# Mutating a nanobody against the toxin RelE

The target was the addiction module toxin RelE from Alphaproteobacteria.

Target sequence: MKIVRTRRYLKDLKRIRATEAKVAALHASIVANPAAGDVVIGLKGVRKIRFPLGNKGKSGGGRAVYLLMIGDDVAVMLKAYAKNEQADLSADDCKAIFSAIKEMTDD

Starting nanobody, numbered sequentially along the chain: QVQLQESGGGLVQAGGSLRLSCAASGSISDFYMMGWYRQAPGKQRELVAVIYGEDTGYADSVKGRFTISRDNAKNTVYLQMDSLRPEDTAVYYCNAPRFRRLGLDYWGQGTQVTVSS

Structure prediction before any mutation:
């Protein structure tokens, strides 16, 4: 299982100040168990996984959203956010992700 | 019916550059997601770059050296490959998830990239 990081995901990690160590641990957990993330309802193949941000006295955590492409043996990291900045994906995020999933589903 | 054809490979010295093209017979504007893959001798085919709407993503092994782009007017997806290394030697393929969803067993001939030291 390989990790592919999108430009959006990299910008998100900077915005939420995710440390390199926390991000490396997150990616290692996905490689070890690609199905560890929760399935996002309505977005087949998309998973959301919690990871610690290692904050300075804060209790908030991070969320990462990835597309699991089993046939290609790859997880494409699409977005990250802090729990305290948004409760879930934005409508625009969902629209973009749905467009990709629609191309990958058998519907 | 859309077909994809790779071109632009060749022999190049380490540190050199190549630009690969993936020409489509139909409109690539209908494809939200497209990717470049490579397969080296004795290895599994791997995704090296993806274009996803207006976003892009890269495998760690090529990040900072490769650039995926597309030109909808020319129905072409490109892979600009800079600072090439011998380990980039492989057959390169383009593909799209929508194309595979249509049930095609589609890995074309690809285009050979050979990087000499």
């Amino acid at each position: 299982m390989k990790i592919v990081r999108t430009r959006r995901y990299l910008k998100d990690l900077k915005r939420i100040r995710a440390t390199e160590a926390k991000v490396a641990a997150l990616h290692a957990s996905i490689v070890a168990n690609p199905a560890a993330g929760d399935v996002v309802i309505g977005l087949k193949g998309v998973r959301k996984i919690r990871f610690p941000l290692g904050n300075k006295g804060k209790s908030g955590g991070g969320r990462a959203v990835y597309l699991l492409m089993i046939g290609d043996d790859v997880a494409v990291m699409l977005k990250a956010y802090a729990k305290n900045e948004q409760a879930d994906l934005s409508a625009d995020d969902c629209k973009a992700i749905f467009s990709a999933i629609k191309e990958m589903t058998d519907d | 019916q859309v077909q994809l054809q790779e071109s632009g490979g060749g022999l190049v010295q380490a540190g050199g550059s190549l630009r690969l093209s993936c020409a489509a017979s139909g409109s690539i504007s209908d494809f939200y997601m497209m990717g470049w893959y490579r397969q080296a001798p004795g290895k599994q085919r791997e995704l090296v770059a993806v274009i996803y709407g207006e976003d892009t993503g890269y495998a760690d092994s090529v990040k900072g050296r490769f650039t995926i782009s597309r030109d909808n007017a020319k129905n072409t997806v490109y892979l600009q490959m800079d600072s090439l290394r011998p380990e980039d030697t492989a057959v390169y393929y383009c593909n799209a998830p929508r194309f595979r969803r249509l049930g095609l067993d589609y890995w074309g001939q690809g285009t050979q990239v050979t990087v000499s030291s």

All structures and binding effects described here were computed, and none were measured.

## 1. R98Y

R98, in the binder's CDR3, rested against target E103 and was changed to tyrosine. Should R98Y be adopted, the target would be held far more weakly, according to the prediction. The variant had no reliable placement on RelE. A rigid, neutral ring may have suited this acidic neighborhood less than a flexible, positive side chain.

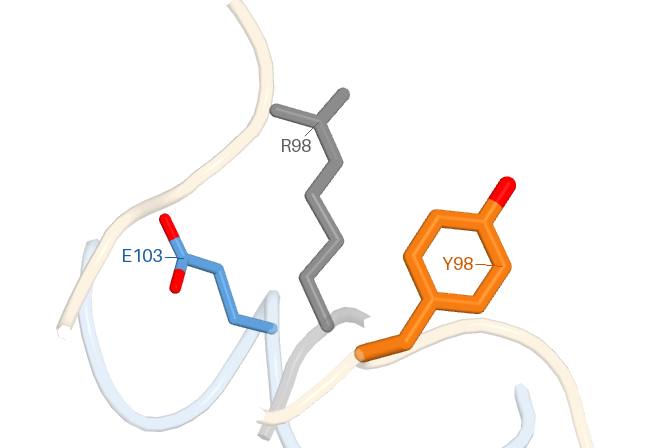
R98Y overlaid on the earlier pose near target E103, with the old side chain gray, the new one orange and target residues blue. Only one of the repeated predictions is pictured each time, with dashes for its possible hydrogen bonds; the text follows the consensus of the predictions, so the two can differ.

## 2. G57P

G57, in CDR2, grazed target V4, R5 and T6 before becoming proline. For this variant, we'd expect much weaker binding than for the starting design. No dependable complex emerged. Binder T56 and Y58 both formed backbone hydrogen bonds to the target, and a residue larger and stiffer than glycine between them probably disturbed that close approach.

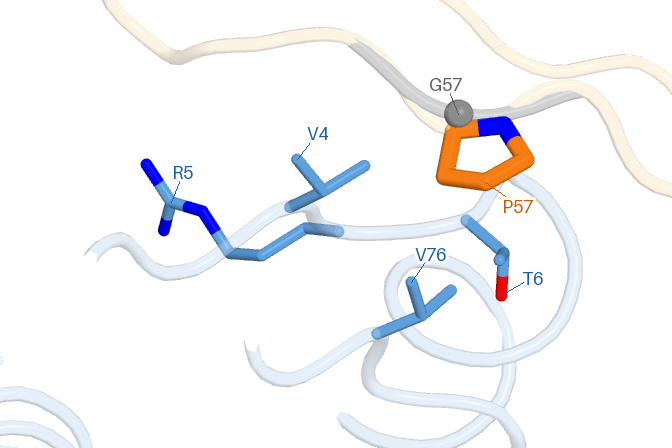
G57P overlaid on the earlier pose beside target V4, R5, T6 and V76.

## 3. Y32Q

Y32Q altered a CDR1 residue that lay against target S99 and A100 and made a backbone hydrogen bond to E103. With glutamine there, the modelled binder held the target far less firmly. Its position became uncertain. Glutamine retained the backbone groups, so the likelier loss was the broad ring covering two small helix residues.

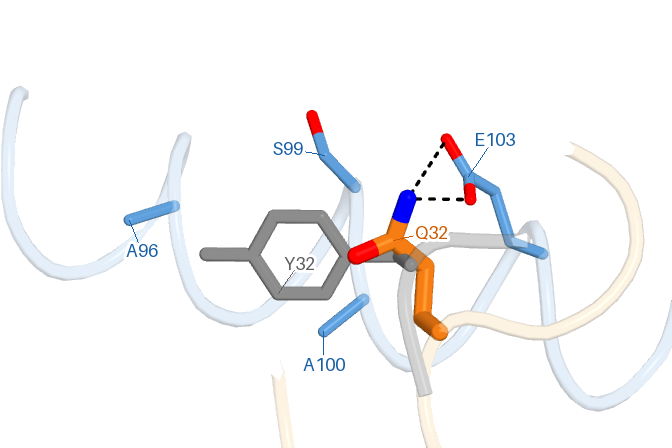
Y32Q with target A96, S99, A100 and E103.

## 4. Y52I

Y52, in CDR2, pressed against target L78 and A100 and was exchanged for isoleucine. Should Y52I be adopted, the predicted hold on the target would be far tighter. I52 kept the A100 contact, and binder D55 gained packing against target T6. A compact hydrophobic side chain may have let the loop settle closer. This variant became the best design so far.

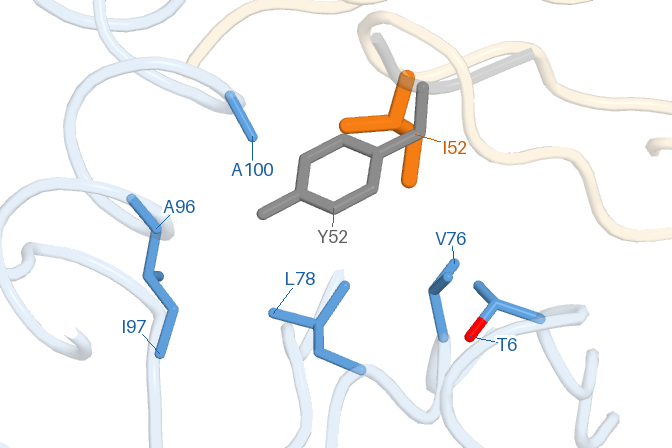
Y52I among target T6, V76, L78, A96, I97 and A100.

## 5. D55Q

D55Q changed a CDR2 residue that hydrogen-bonded to target T6 and the backbone of R7 and R8, while also nestling against T6 and R8. We'd expect this variant to bind much more weakly than the best design so far. It could not be placed with confidence. A short carboxylate suits the exposed backbone NH groups at the start of a helix, and the longer, neutral glutamine probably could not substitute.

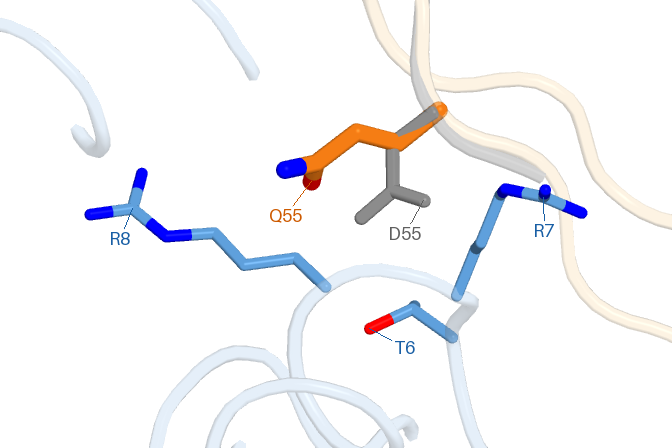
D55Q overlaid on the earlier pose at target T6, R7 and R8.

## 6. D30Y, I52Y and T56S

In CDR1, D30 brushed target E103. In CDR2, I52 contacted A100, and T56 shared a backbone hydrogen bond with R7. With D30Y, I52Y and T56S together, the binder was predicted to grip far less firmly. No clear binding arrangement remained. Restoring tyrosine at 52 plausibly undid the earlier gain, but the other two mutations could also have contributed.

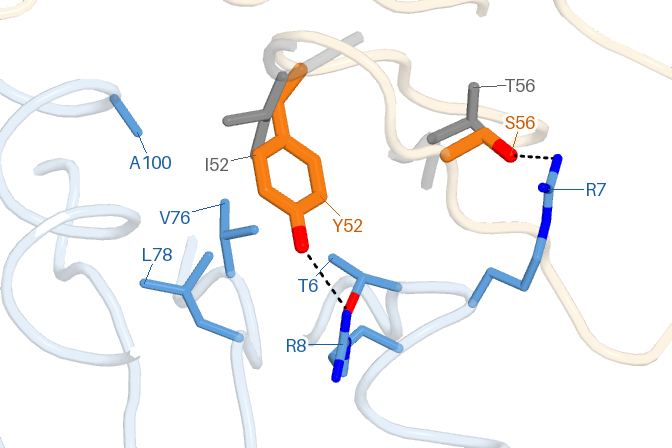
I52Y and T56S with target T6, R7, R8, V76, L78 and A100.

## 7. Y58Q, P97E and R100S

These mutations changed three lightly engaged binder residues: Y58 in CDR2 skimmed target V4 and R5, while in CDR3, P97 skimmed M69 and M104, and R100 skimmed M69. Should all three be adopted, the computed hold would be far weaker. The complex was poorly defined. The slight original contacts did not explain this, although adding a negative charge and removing a positive one may have been unfavorable near the target's acidic tail.

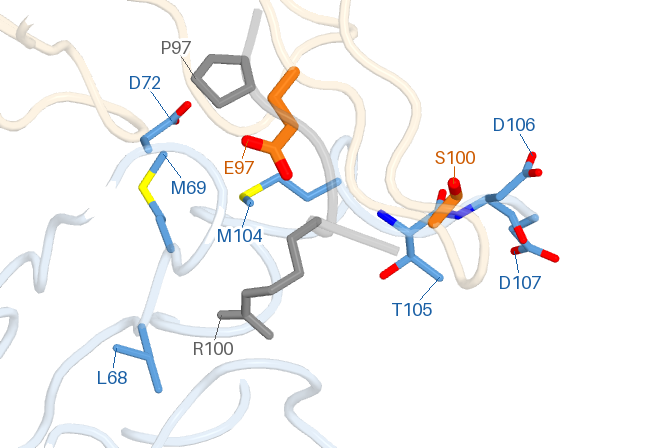
R100S and P97E overlaid on the earlier pose near target M69, D72, M104 and D107.

## 8. F31K, F99L and L102N

F31, in CDR1, leaned on target E103. In CDR3, F99 met K44, and L102 had no lasting target contact. For the F31K, F99L and L102N variant, we'd expect stronger binding than for the best design so far.

L99 kept K44 and also reached target L67 and M104, while binder R101 gained contact with I70. K31 only grazed E103, as N102 did D107. Leucine may have fitted the hydrophobic patch better than a flat ring, but no mutation was tested alone. All three were carried forward with I52.

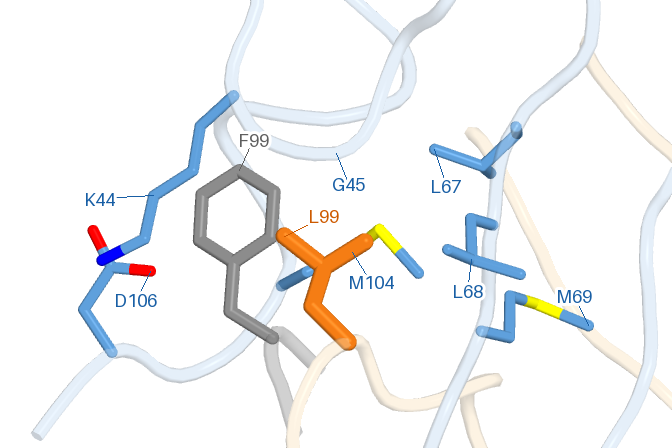
F99L with target K44, G45, L67, M69 and M104.

## 9. D55I

Binder D55 still bonded to target T6, R7 and R8 when it was replaced by isoleucine. With D55I, the model held the target far less firmly and showed no trustworthy pose. A hydrocarbon side chain cannot accept hydrogen bonds, so it probably left the start of the helix without a partner.

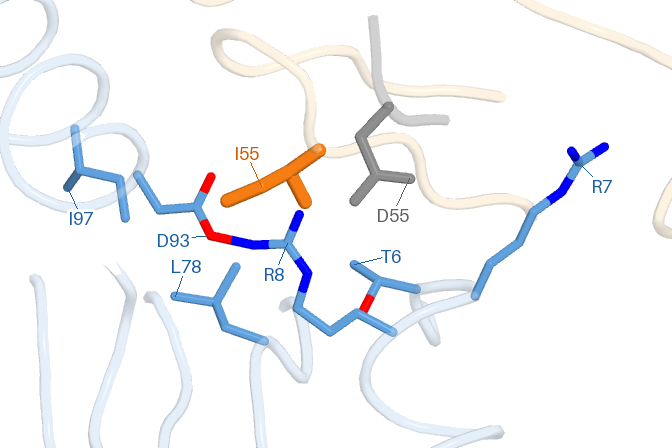
D55I with target T6, R7, R8, L78, D93 and I97.

## 10. D55L

D55L replaced the same aspartate, bonded to target T6, R7 and R8, with a side chain of similar branching. Should it be adopted, the target would be held much more weakly in the prediction.

L55 lay against target D93 instead. Binder M33, V50 and I52 gained contacts with A100, V76 and I97 respectively, while Y32 lost A100. The interface had apparently shifted, and the added packing did not seem to repay the lost hydrogen bonds.

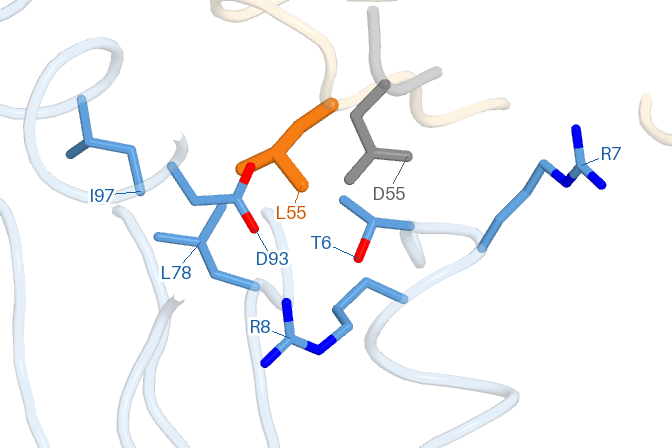
D55L with target T6, R7, R8, L78, D93 and I97.

## 11. Y58T

Y58, in CDR2, made only glancing contact with target V4 and R5 and was shortened to threonine. For Y58T, we'd expect binding roughly on par with the best design so far. T58 touched the same residues just as lightly, suggesting that the ring contributed little. The design retained Y58.

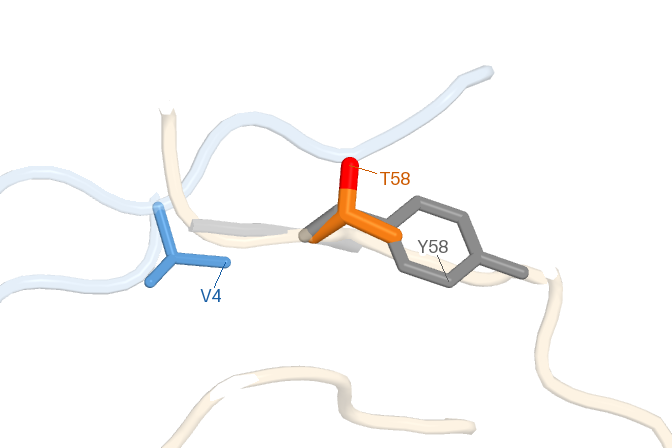
Y58T beside target V4.

## 12. G57P, Y58F and R101W

Binder G57 and Y58 bordered target V4 and R5, with G57 also near T6, while R101 in CDR3 rested on I70. With G57P, Y58F and R101W, the binder was computed to hold the target far less firmly. Its placement was unresolved. G57P alone had been damaging in the starting design and could have sufficed here, leaving the other two effects unknown.

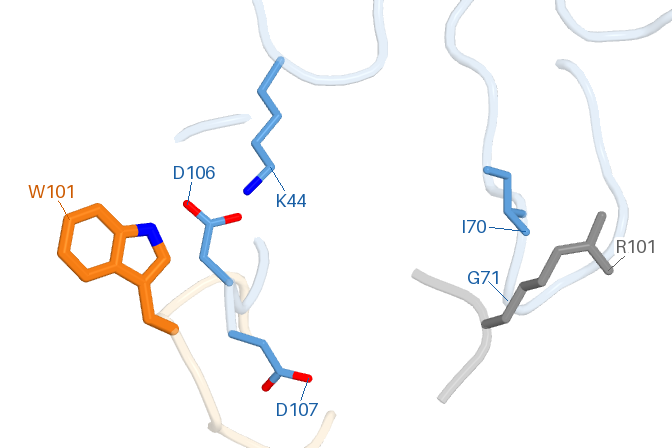
R101W overlaid on the earlier pose near target K44, I70, G71, D106 and D107.

## 13. I52Y

Binder I52 now lay in light contact with target T6, V76, L78 and A100, and was returned to tyrosine on its own. Should I52Y be adopted, the predicted hold would be far weaker. No convincing complex formed. This agreed with variant 4 and suggested that the space suited a compact side chain better than a large ring.

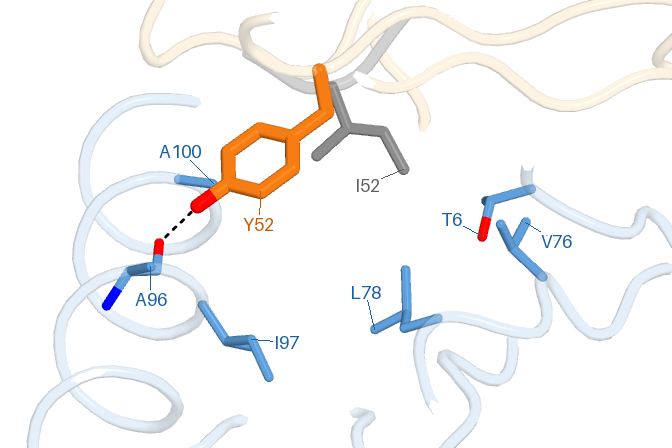
I52Y among target T6, V76, L78, A96, I97 and A100.

## 14. G57I

G57I added a branched side chain where CDR2 passed close to target V4, R5 and T6. We'd expect much weaker binding from this variant than from the best design so far. As with proline, the pose was uncertain. Both results suggested that the position needed glycine's small size or backbone freedom.

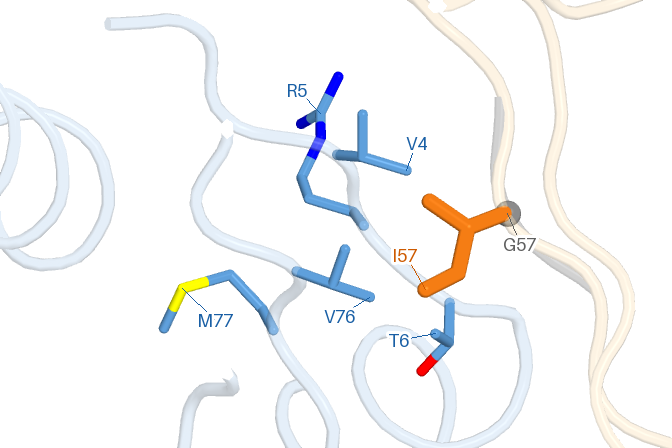
G57I overlaid on the earlier pose beside target V4, R5, T6, V76 and M77.

## 15. K31R, D55G and R100S

Binder K31 brushed target E103, D55 bonded to T6, R7 and R8, and R100 now formed a salt bridge with D107. With K31R, D55G and R100S, the modelled grip was far looser. The binder had no well-supported position. Losing the aspartate was a likely cause, given the other substitutions at 55, though removing the salt bridge may have added to it.

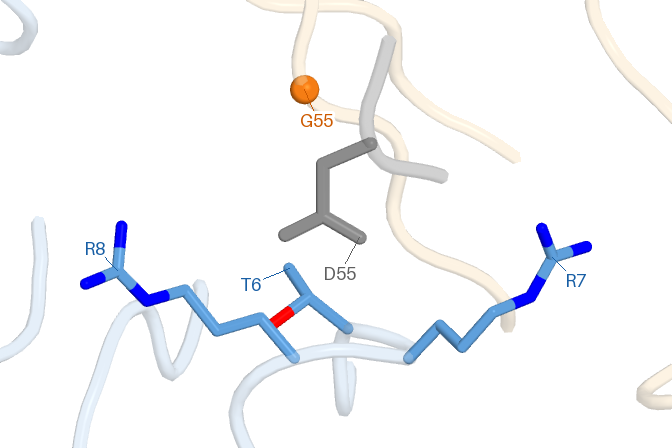
D55G at target T6, R7 and R8.

## 16. S29R, V50I and P97S

S29 in CDR1 had no persistent target contact, V50 in CDR2 just reached target V4, and P97 in CDR3 sat against M69. Should S29R, V50I and P97S be adopted, the target would be held far more weakly, by prediction. No reliable pose was found. Serine may have loosened CDR3 and given up packing against M69, but the effects could not be separated.

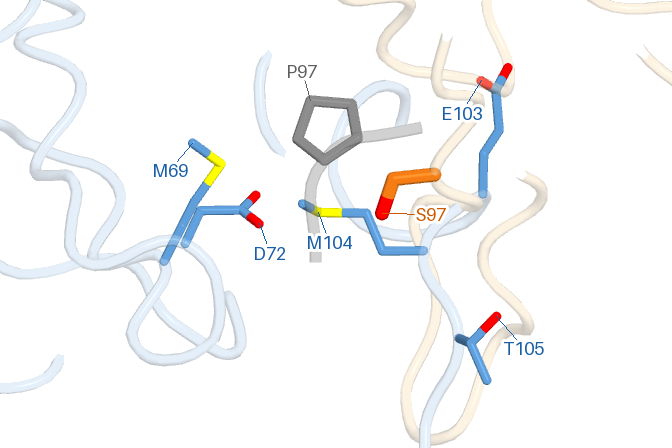
P97S overlaid on the earlier pose near target M69, D72, E103, M104 and T105.

## 17. K31E, I52E and R101E

Three binder residues became glutamate: K31 near target E103, I52 near T6, V76, L78 and A100, and R101 against I70. For this variant, we'd expect far weaker binding than for the best design so far. The model offered no credible placement. Repulsion from the target's acidic residues and a charge in a hydrophobic space were both plausible causes.

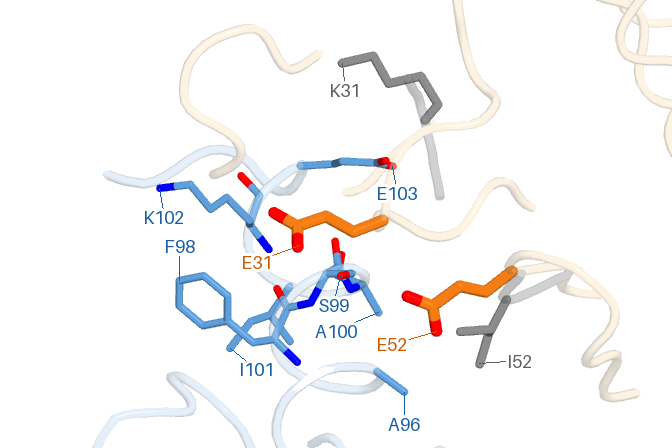
I52E and K31E overlaid on the earlier pose near target A96, S99, A100 and E103.

## The final design

Variant 8 was the best overall, combining Y52I with F31K, F99L and L102N. It had a confidently modelled interface and was predicted to bind far better than the starting nanobody.

Final sequence: QVQLQESGGGLVQAGGSLRLSCAASGSISDKYMMGWYRQAPGKQRELVAVIIGEDTGYADSVKGRFTISRDNAKNTVYLQMDSLRPEDTAVYYCNAPRLRRNGLDYWGQGTQVTVSS

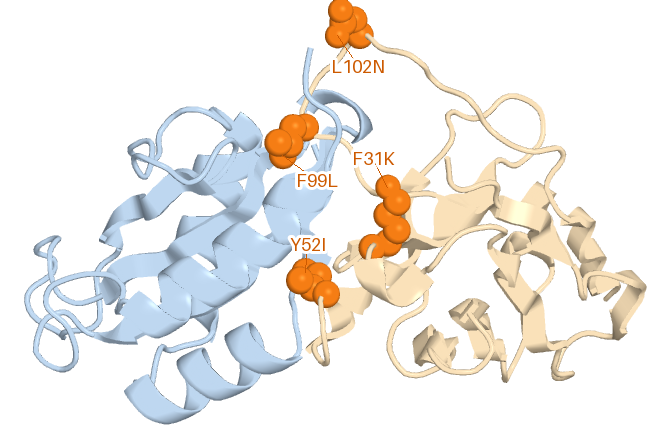
The final complex, with the target pale blue, the binder pale orange and side chains that differ from the start as orange spheres.

## What the predictions favored

The clearest preferences lay in CDR2. The predictions favored aspartate at binder position 55, bonded to target T6 and the backbone of R7 and R8, beside the backbone bond from T56 to R7. They also favored glycine at 57 and a compact hydrophobic residue, isoleucine, at 52. Position 58 tolerated threonine as well as tyrosine.

In CDR1, the models preferred tyrosine to glutamine at 32, over target S99, A100 and E103. Binder M33, P97 and L99 covered the hydrophobic patch of L67, M69 and M104. Arginine was favored over tyrosine at 98, while R100 paired with target D107 and R101 contacted I70, although neither of these two was tested alone. In the framework, also untested, Y37 hydrogen-bonded to target D72, L47 met V74, and E46 and D60 formed salt bridges with K2 and R5.

The predictions argued against replacing D55, enlarging G57 or putting tyrosine at 52 or 98. More tentatively, since the evidence came from combined mutations, they disfavored making CDR3 more negative near the target's acidic tail.